# Fitting a helical minibinder to a Caudoviricetes AAA-ATPase

A protein surface built from helices and loops presents mixed chemistry. At this site on an AAA-ATPase from Caudoviricetes, aliphatic and aromatic side chains lay among hydroxyls, amides and charged groups. The problem for a 75-residue minibinder was to match that pattern closely enough to repay the cost of displacing water. Plausible as they may seem, all the structures and binding effects described here were computed, not measured.

Target sequence: MLIAFEGPDEVGKSTSAQNLSHNGKPVYNANVHNYAAVRADLANEPEVVQTFDRIDWLTHLVYRLSLPEFEWNDERVRTVFAMPDTHLVVKVHRITDEGNLAAGVEAVGEGYEPGNLDLVTQTYLHTVNLLASLNFMRNFNLFKTITVMEVYNDPASGTFEQKVILISAPGWDRLYDIDSVVDDATLLEFLRYADQRIG

Starting binder sequence: SIRRQLEILVILLSARMGVNKEHLIEVLKEEFPDISDELIEEVVNKYVKDDDIEKNEERKEFLKKAVKAMKKHFN

This is the structural model for those sequences.
């Protein structure tokens, strides 16, 4: 089973990709070439979970549109490729009703400015909402499923909270308890269920 | 911002669908009456190549359905 993790910095995507990968070794920054190699390996070992940490075209699209000071490469944005065997998991920081990052989100790694993390998070959220709309349509799906998880470091409890806020799959008629999906173990259980039910 | 969301929509649709450029502009103008024609044309011209993708009315109808689905997520 193939799982790709995407999202801004500090959402735990790299940790989840490592935790769920066979041998703890995700494929970093999926592109058309290494995706083909991982699909070939999956054909030989179909029961193995393999993970990607970021997708080249998706990361580049989000960061190009969020942070105009970054070096722009329009070809990487235009090199969109389908990953129909892959479950995409997008993690996003919690956003308040006013559209700002929730309290307790640290502004680290996104060019060292708080506003940059907010812009990247909002761009991921906009992108995944639009992408999920396409992925729901049978002839336009880029992924087997799309799951969006909201993440929050709760200052009151000191715990890292995760919950599913969106799922998109073509022709999905699901009865799964989505509220039970709160960590890597329960996410994997859900994705195994989803993988068997989607053709 | 509305511009960012329009850019994402145009990039994703053009990459997924191989769409006639005039048809994409027409559908976007129809579905987003509150977005200026100038902005729609600017964004489409930036991200969609001048390809010789022929007009196809069935493909235009699929495009319109996709735009309507994505429109629900515009802020």
């Amino acid at each position: 089973m193939l799982i790709a993790f995407e999202g801004p910095d500090e959402v735990g995507k790299s940790t989840s990709a490592q935790n769920l990968s066979h041998n703890g070794k995700p494929v970093y920054n999926a592109n058309v070439h290494n995706y083909a190699a991982v699909r070939a390996d999956l054909a030989n070992e179909p029961e193995v979970v393999q993970t990607f940490d970021r997708i080249d075209w998706l990361t580049h699209l989000v960061y190009r549109l969020s942070l105009p000071e970054f070096e722009w490469n329009d070809e990487r944005v235009r090199t969109v490729f389908a990953m129909p065997d892959t479950h995409l998991v997008v993690k996003v920081h919690r956003i308040t009703d006013e559209g700002n990052l929730a309290a307790g989100v640290e502004a680290v790694g996104e060019g060292y400015e708080p506003g940059n993390l907010d812009l990247v998070t909002q761009t991921y959220l906009h992108t995944v909402n639009l992408l999920a709309s396409l992925n729901f349509m049978r002839n336009f799906n880029l992924f087997k499923t799309i799951t969006v998880m909201e993440v929050y470091n709760d200052p009151a409890s000191g715990t890292f909270e995760q919950k599913v806020i969106l799922i998109s799959a073509p022709g999905w008629d699901r009865l799964y308890d989505i509220d039970s999906v709160v960590d890597d173990a329960t996410l994997l259980e859900f994705l195994r269920y989803a993988d068997q039910r989607i053709g | 911002s509305i511009r960012r969301q329009l850019e994402i929509l145009v990039i994703l649709l053009s990459a997924r669908m191989g769409v006639n450029k005039e048809h994409l502009i027409e559908v976007l103008k129809e579905e987003f009456p509150d977005i200026s024609d100038e902005l729609i044309e600017e964004v489409v011209n930036k991200y969609v190549k001048d390809d010789d993708i022929e007009k196809n009315e069935e493909r235009k109808e699929f495009l319109k359905k996709a735009v309507k689905a994505m429109k629900k997520h515009f802020n």

Each design was made from, and compared with, the best binder so far, called the template.

## L9Y

L9, in the binder's first helix, only grazed target L130. L9Y merited attention because it was predicted to impair binding. The tyrosine settled against L130, but binder F74 lost its hold on that residue, suggesting that the two rings competed for one surface. Leucine was retained.

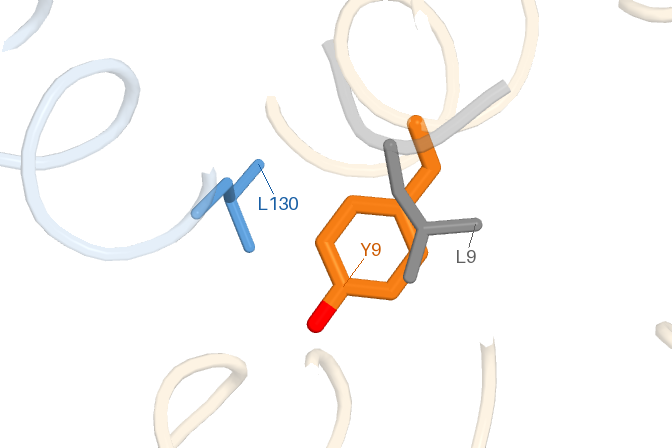
L9Y beside target L130, with the old side chain in gray, the new one in orange and the target in blue. Here and below, any dashes link polar atoms that lie close in one sampled model; only those that persist from model to model count as bonds in the text.

## R16F

Binder R16, in helix 1, lay against target F140 and L142 and hydrogen-bonded to the backbone of N139. The binder bearing R16F was predicted to engage the target about as tightly as the template did. The ring kept the packing and also reached target W57, V80 and F81. These gains may have been offset by the lost hydrogen bond and by binder I11 and L12 parting from target V77 and W57, respectively. The template stood.

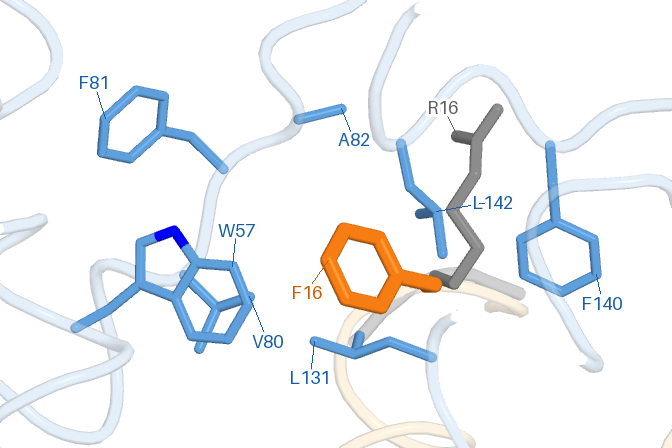
R16F among target W57, V80, F81, F140 and L142.

## R4Y

Early in helix 1, binder R4 both touched and hydrogen-bonded to target T123. Given R4Y, the binder was expected to bind worse. Tyrosine preserved both interactions and added contact with target L65, so the contacts did not explain the decline. Arginine stayed.

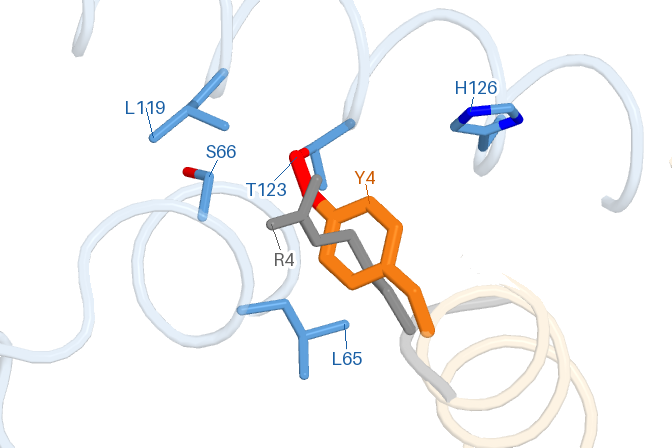
R4Y near target L65, L119, T123 and H126.

## H73F

Binder H73, in helix 4, rested on target N129 and hydrogen-bonded to S133. When H73F was applied, the modelled association weakened. Phenylalanine touched both residues but could not form the hydrogen bond, which probably left the serine hydroxyl with a poorer partner. The substitution was dropped.

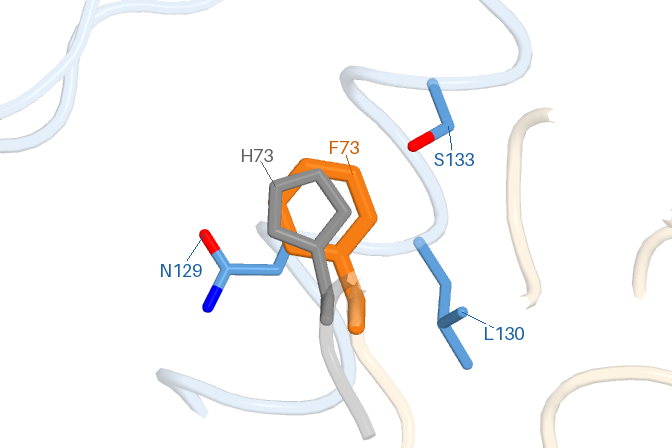
H73F beside target N129, L130 and S133.

## Y47M

From helix 3, binder Y47 made glancing contact with target L65 and R78. Against the template, the Y47M variant lost on predicted affinity. Methionine only brushed target V77 and R78, while binder R4, I8 and I11 each gave up some packing. The tyrosine, which was kept, may have helped to position helix 1.

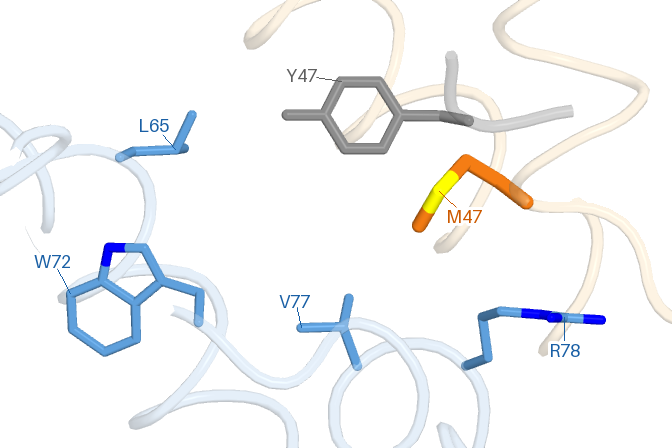
Y47M with target L65, W72, V77 and R78.

## F74Y

Binder F74, in the tail after helix 4, leaned on target L130. F74Y was of interest because it reduced computed binding. The new ring scarcely reached L130, perhaps because its hydroxyl favored a position nearer water. Phenylalanine remained in the template.

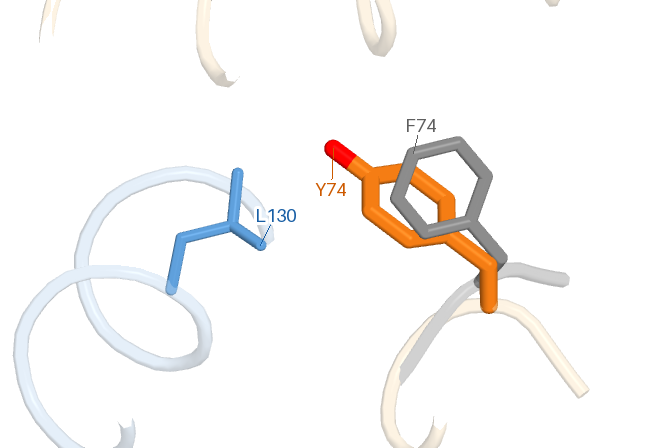
F74Y next to target L130.

## F62L

In helix 4, binder F62 met another aromatic residue, target F140. The binder carrying F62L was predicted to hold the target more tightly than the template did. Leucine touched F140 only lightly, but elsewhere binder I11 and Y47 gained contact with target W72. The smaller side chain may have let the whole binder seat more comfortably. This design became the template.

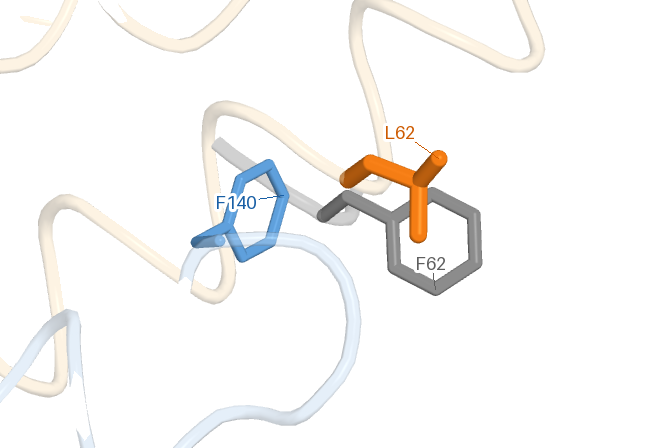
F62L next to target F140.

## A66V

The methyl group of binder A66, also in helix 4, sat against target M137. With A66V, the binder was expected to bind much as before. Valine kept that contact and added target F140, and binder L9, R16 and L62 gained packing too. The position seemed to tolerate a little more hydrocarbon without rewarding it, and alanine was retained.

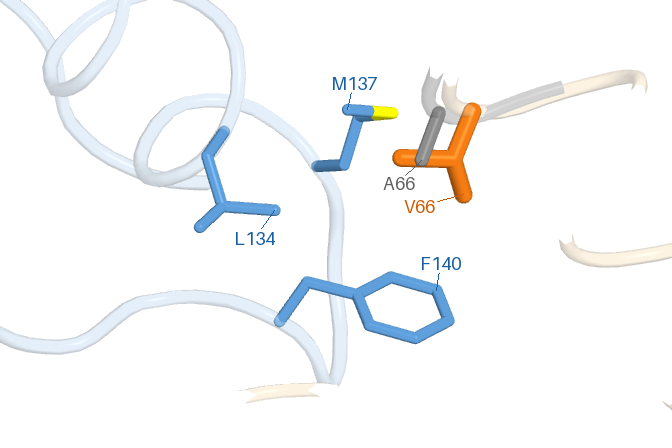
A66V among target L134, M137 and F140.

## A66K

A66K replaced the same alanine, next to target M137, with a long, charged side chain. On this substitution, predicted binding weakened sharply. Lysine still touched M137 and formed a hydrogen bond to the backbone of target R138, while binder L12 lost target W57. The new bond probably could not repay the cost of bringing a charge and extra bulk into nonpolar surroundings. The design was set aside.

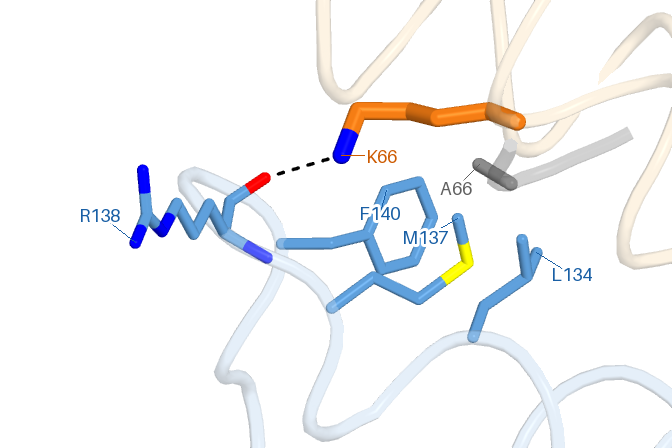
A66K with target L134, M137, R138 and F140.

## I8T

Binder I8, in helix 1, nestled among target L65, H126, T127 and L130. Compared with the template, the I8T variant fell behind in computed affinity. Threonine held only L130, and the binder shifted on the target. Binder E7 exchanged its packing against target L65 for a salt bridge to R64, and binder R4 let go of target T123. The larger, wholly nonpolar isoleucine apparently anchored the helix, and it was kept.

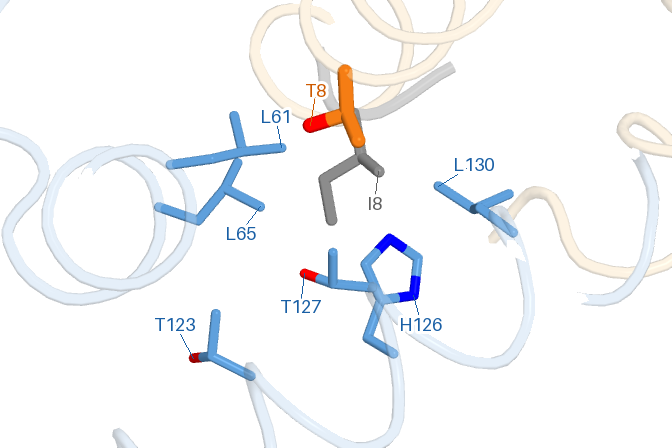
I8T among target L61, L65, T123, H126, T127 and L130.

## R16Y

In the current template, binder R16 hydrogen-bonded to the target backbone at N139, F140 and N141 while lying against F140 and L142. R16Y deserved a look because it was predicted to impair binding. Tyrosine kept the packing and reached target V80 and A82, but the backbone bonds vanished, as did the contacts of binder I11 and Y47 with target W72. Since phenylalanine had been neutral in the earlier template, the added hydroxyl may have been hard to accommodate. The template was unchanged.

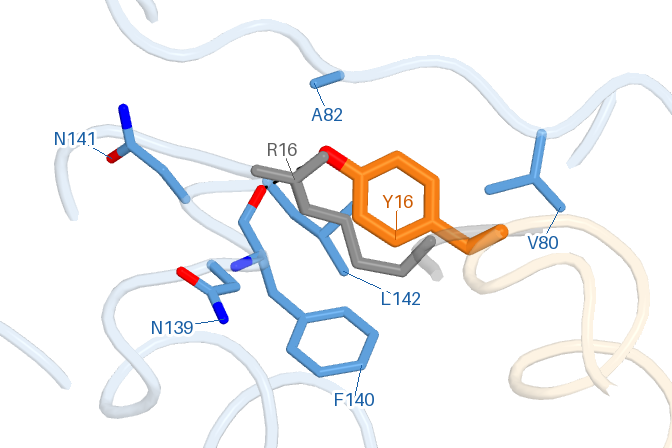
R16Y with target V80, A82, N139, F140, N141 and L142.

## A15L/G18P/H73N

Binder A15, in helix 1, touched target V80, while binder G18, in the following loop, had no steady target contact. Binder H73 met target N129 and S133. The binder bearing A15L/G18P/H73N was predicted to engage the target more tightly than the template did.

The new leucine reached target W57 and V77, although binder L12 lost W57. Proline made no lasting contact, and asparagine preserved both the packing against N129 and the hydrogen bond to S133. Fuller nonpolar burial or a stiffer loop could have helped, but no substitution was tested alone. All three were carried forward.

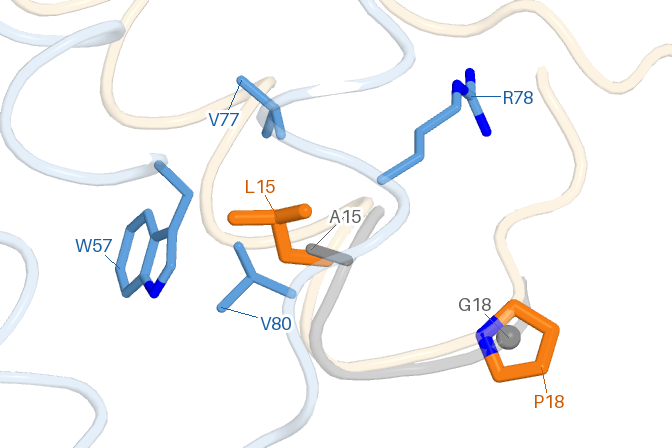
A15L/G18P, shown with target W57, V77, R78 and V80.

## Q5E

Binder Q5, in helix 1, lay against target H126. Given Q5E, the binder was expected to bind less well. Glutamate kept the histidine contact, but neighboring binder R4 lost its packing against target T123. Because the two side chains are similar in shape, the new negative charge was the likely cause. Glutamine stayed.

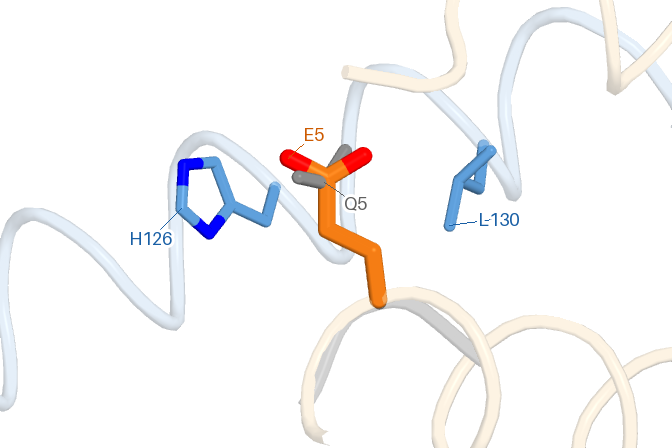
Q5E near target H126 and L130.

## R16M

Binder R16 still bonded to the backbone of the target's N139–N141 loop and rested on F140 and L142. When R16M was applied, the modelled association strengthened. Methionine gave up the hydrogen bonds, kept the packing and added target L134. A flexible, uncharged chain probably fitted this nonpolar patch without the cost of desolvating arginine or accommodating a rigid ring. This design became the template.

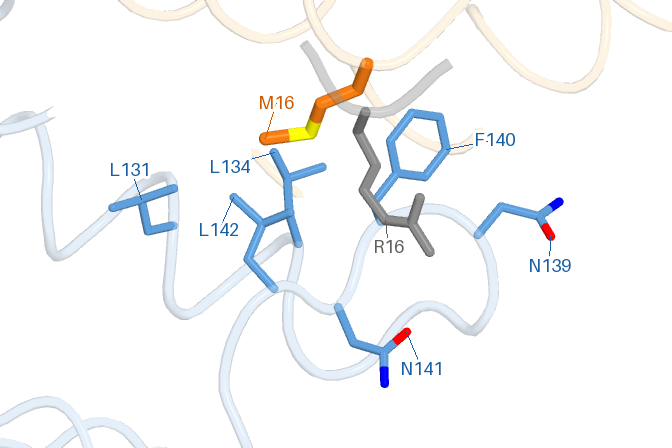
R16M among target L131, L134, N139, F140, N141 and L142.

## M16F/V44A/E54P

Binder M16 now touched target L134, F140 and L142, whereas binder V44, in helix 3, and E54, in a loop, had no stable target contacts. Against the template, the M16F/V44A/E54P variant lost on predicted affinity.

Phenylalanine gained target V80 and F81 but left F140, as did binder L62 and A66, and binder L15 lost target V80. The new residues at 44 and 54 stayed out of the interface. Disturbed packing around F140 was a plausible cause, though the substitutions could not be separated. None was adopted.

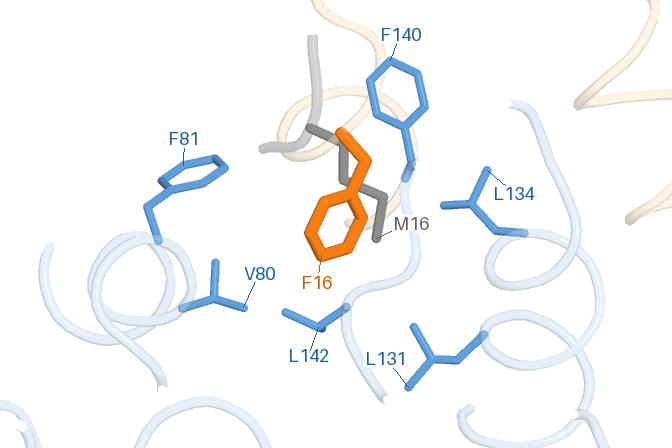
M16F among target V80, F81, L134, F140 and L142.

## E54P

The binder's loop residue E54, which lacked a steady partner on the target, was then changed alone. E54P was informative because it left predicted binding essentially unmoved. Proline likewise made no lasting contact, and it was not adopted. The preceding loss therefore more likely arose from M16F, V44A or the combination.

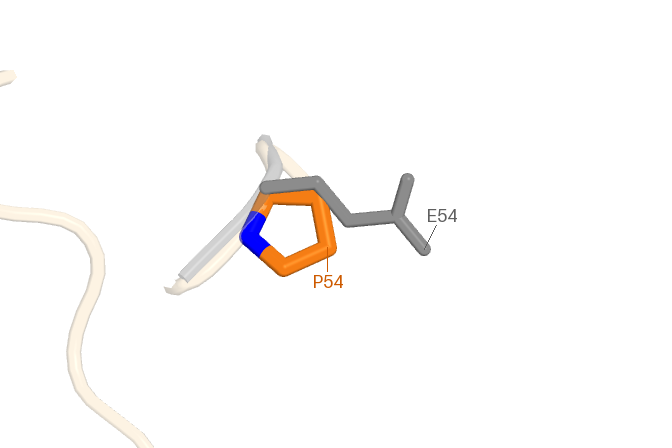
E54P, with no target residue close enough to be drawn.

## A66N

By this stage, binder A66 touched both M137 and F140 of the target. The binder bearing A66N was predicted to engage the target far less tightly than the template did. Asparagine met target L134 and M137 but not F140, while binder L62 and F74 parted from target F140 and L130, respectively. Valine, of similar size, had been tolerated and lysine had not, so burial of a polar group was the likely fault. Alanine was kept.

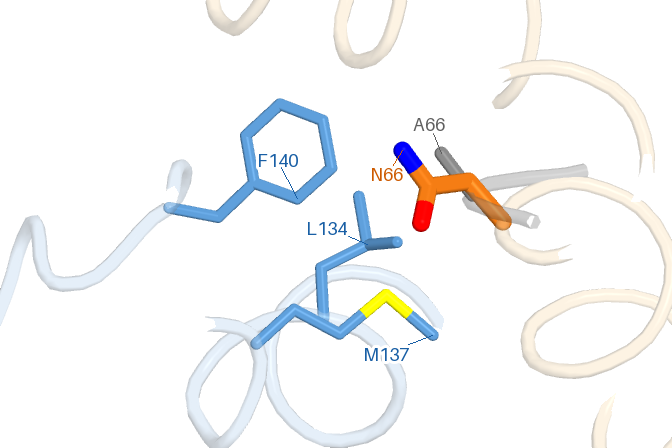
A66N among target L134, M137 and F140.

## The resulting binder

The best design overall was A15L/R16M/G18P/F62L/H73N. It was predicted to bind far better than the starting binder, and its interface was modelled with confidence.

Final binder sequence: SIRRQLEILVILLSLMMPVNKEHLIEVLKEEFPDISDELIEEVVNKYVKDDDIEKNEERKELLKKAVKAMKKNFN

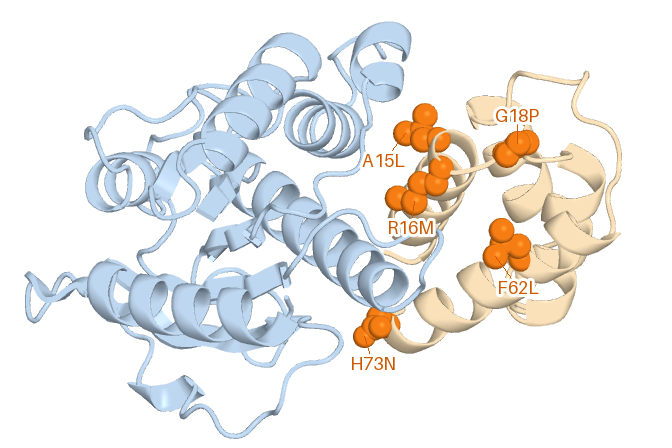
The whole final complex, with the target in pale blue, the binder in pale orange and the side chains that differ from the start as orange spheres.

## What the target asked of a binder

The predictions favored a largely nonpolar face formed by binder helices 1 and 4. On helix 1, I8 bridged target L65 and the helix bearing H126, T127 and L130, and threonine was a poor replacement. Binder I11 covered target L65 and W72, binder L12 met target L131 and L134, and binder L15 lay on target V77 and V80.

Binder L13, M16, M17, L62 and A66 gathered around target F140. Here the models preferred flexible methionine at position 16, leucine over phenylalanine at 62, and a small nonpolar residue at 66. Further along, binder M70 and F74 covered target L130. Among the binder's polar residues, the predictions favored arginine at 4 against target T123, neutral glutamine at 5, and histidine or asparagine at 73 to hydrogen-bond with target S133.

The predictions argued most strongly against a polar or charged side chain at binder position 66. They also disfavored tyrosine at 4, 9, 16 or 74, phenylalanine at 73, glutamate at 5, and methionine in place of Y47. Larger rings often touched more of the target without improving predicted affinity, which seemed to depend more on how each side chain suited its surroundings and preserved its neighbors' packing.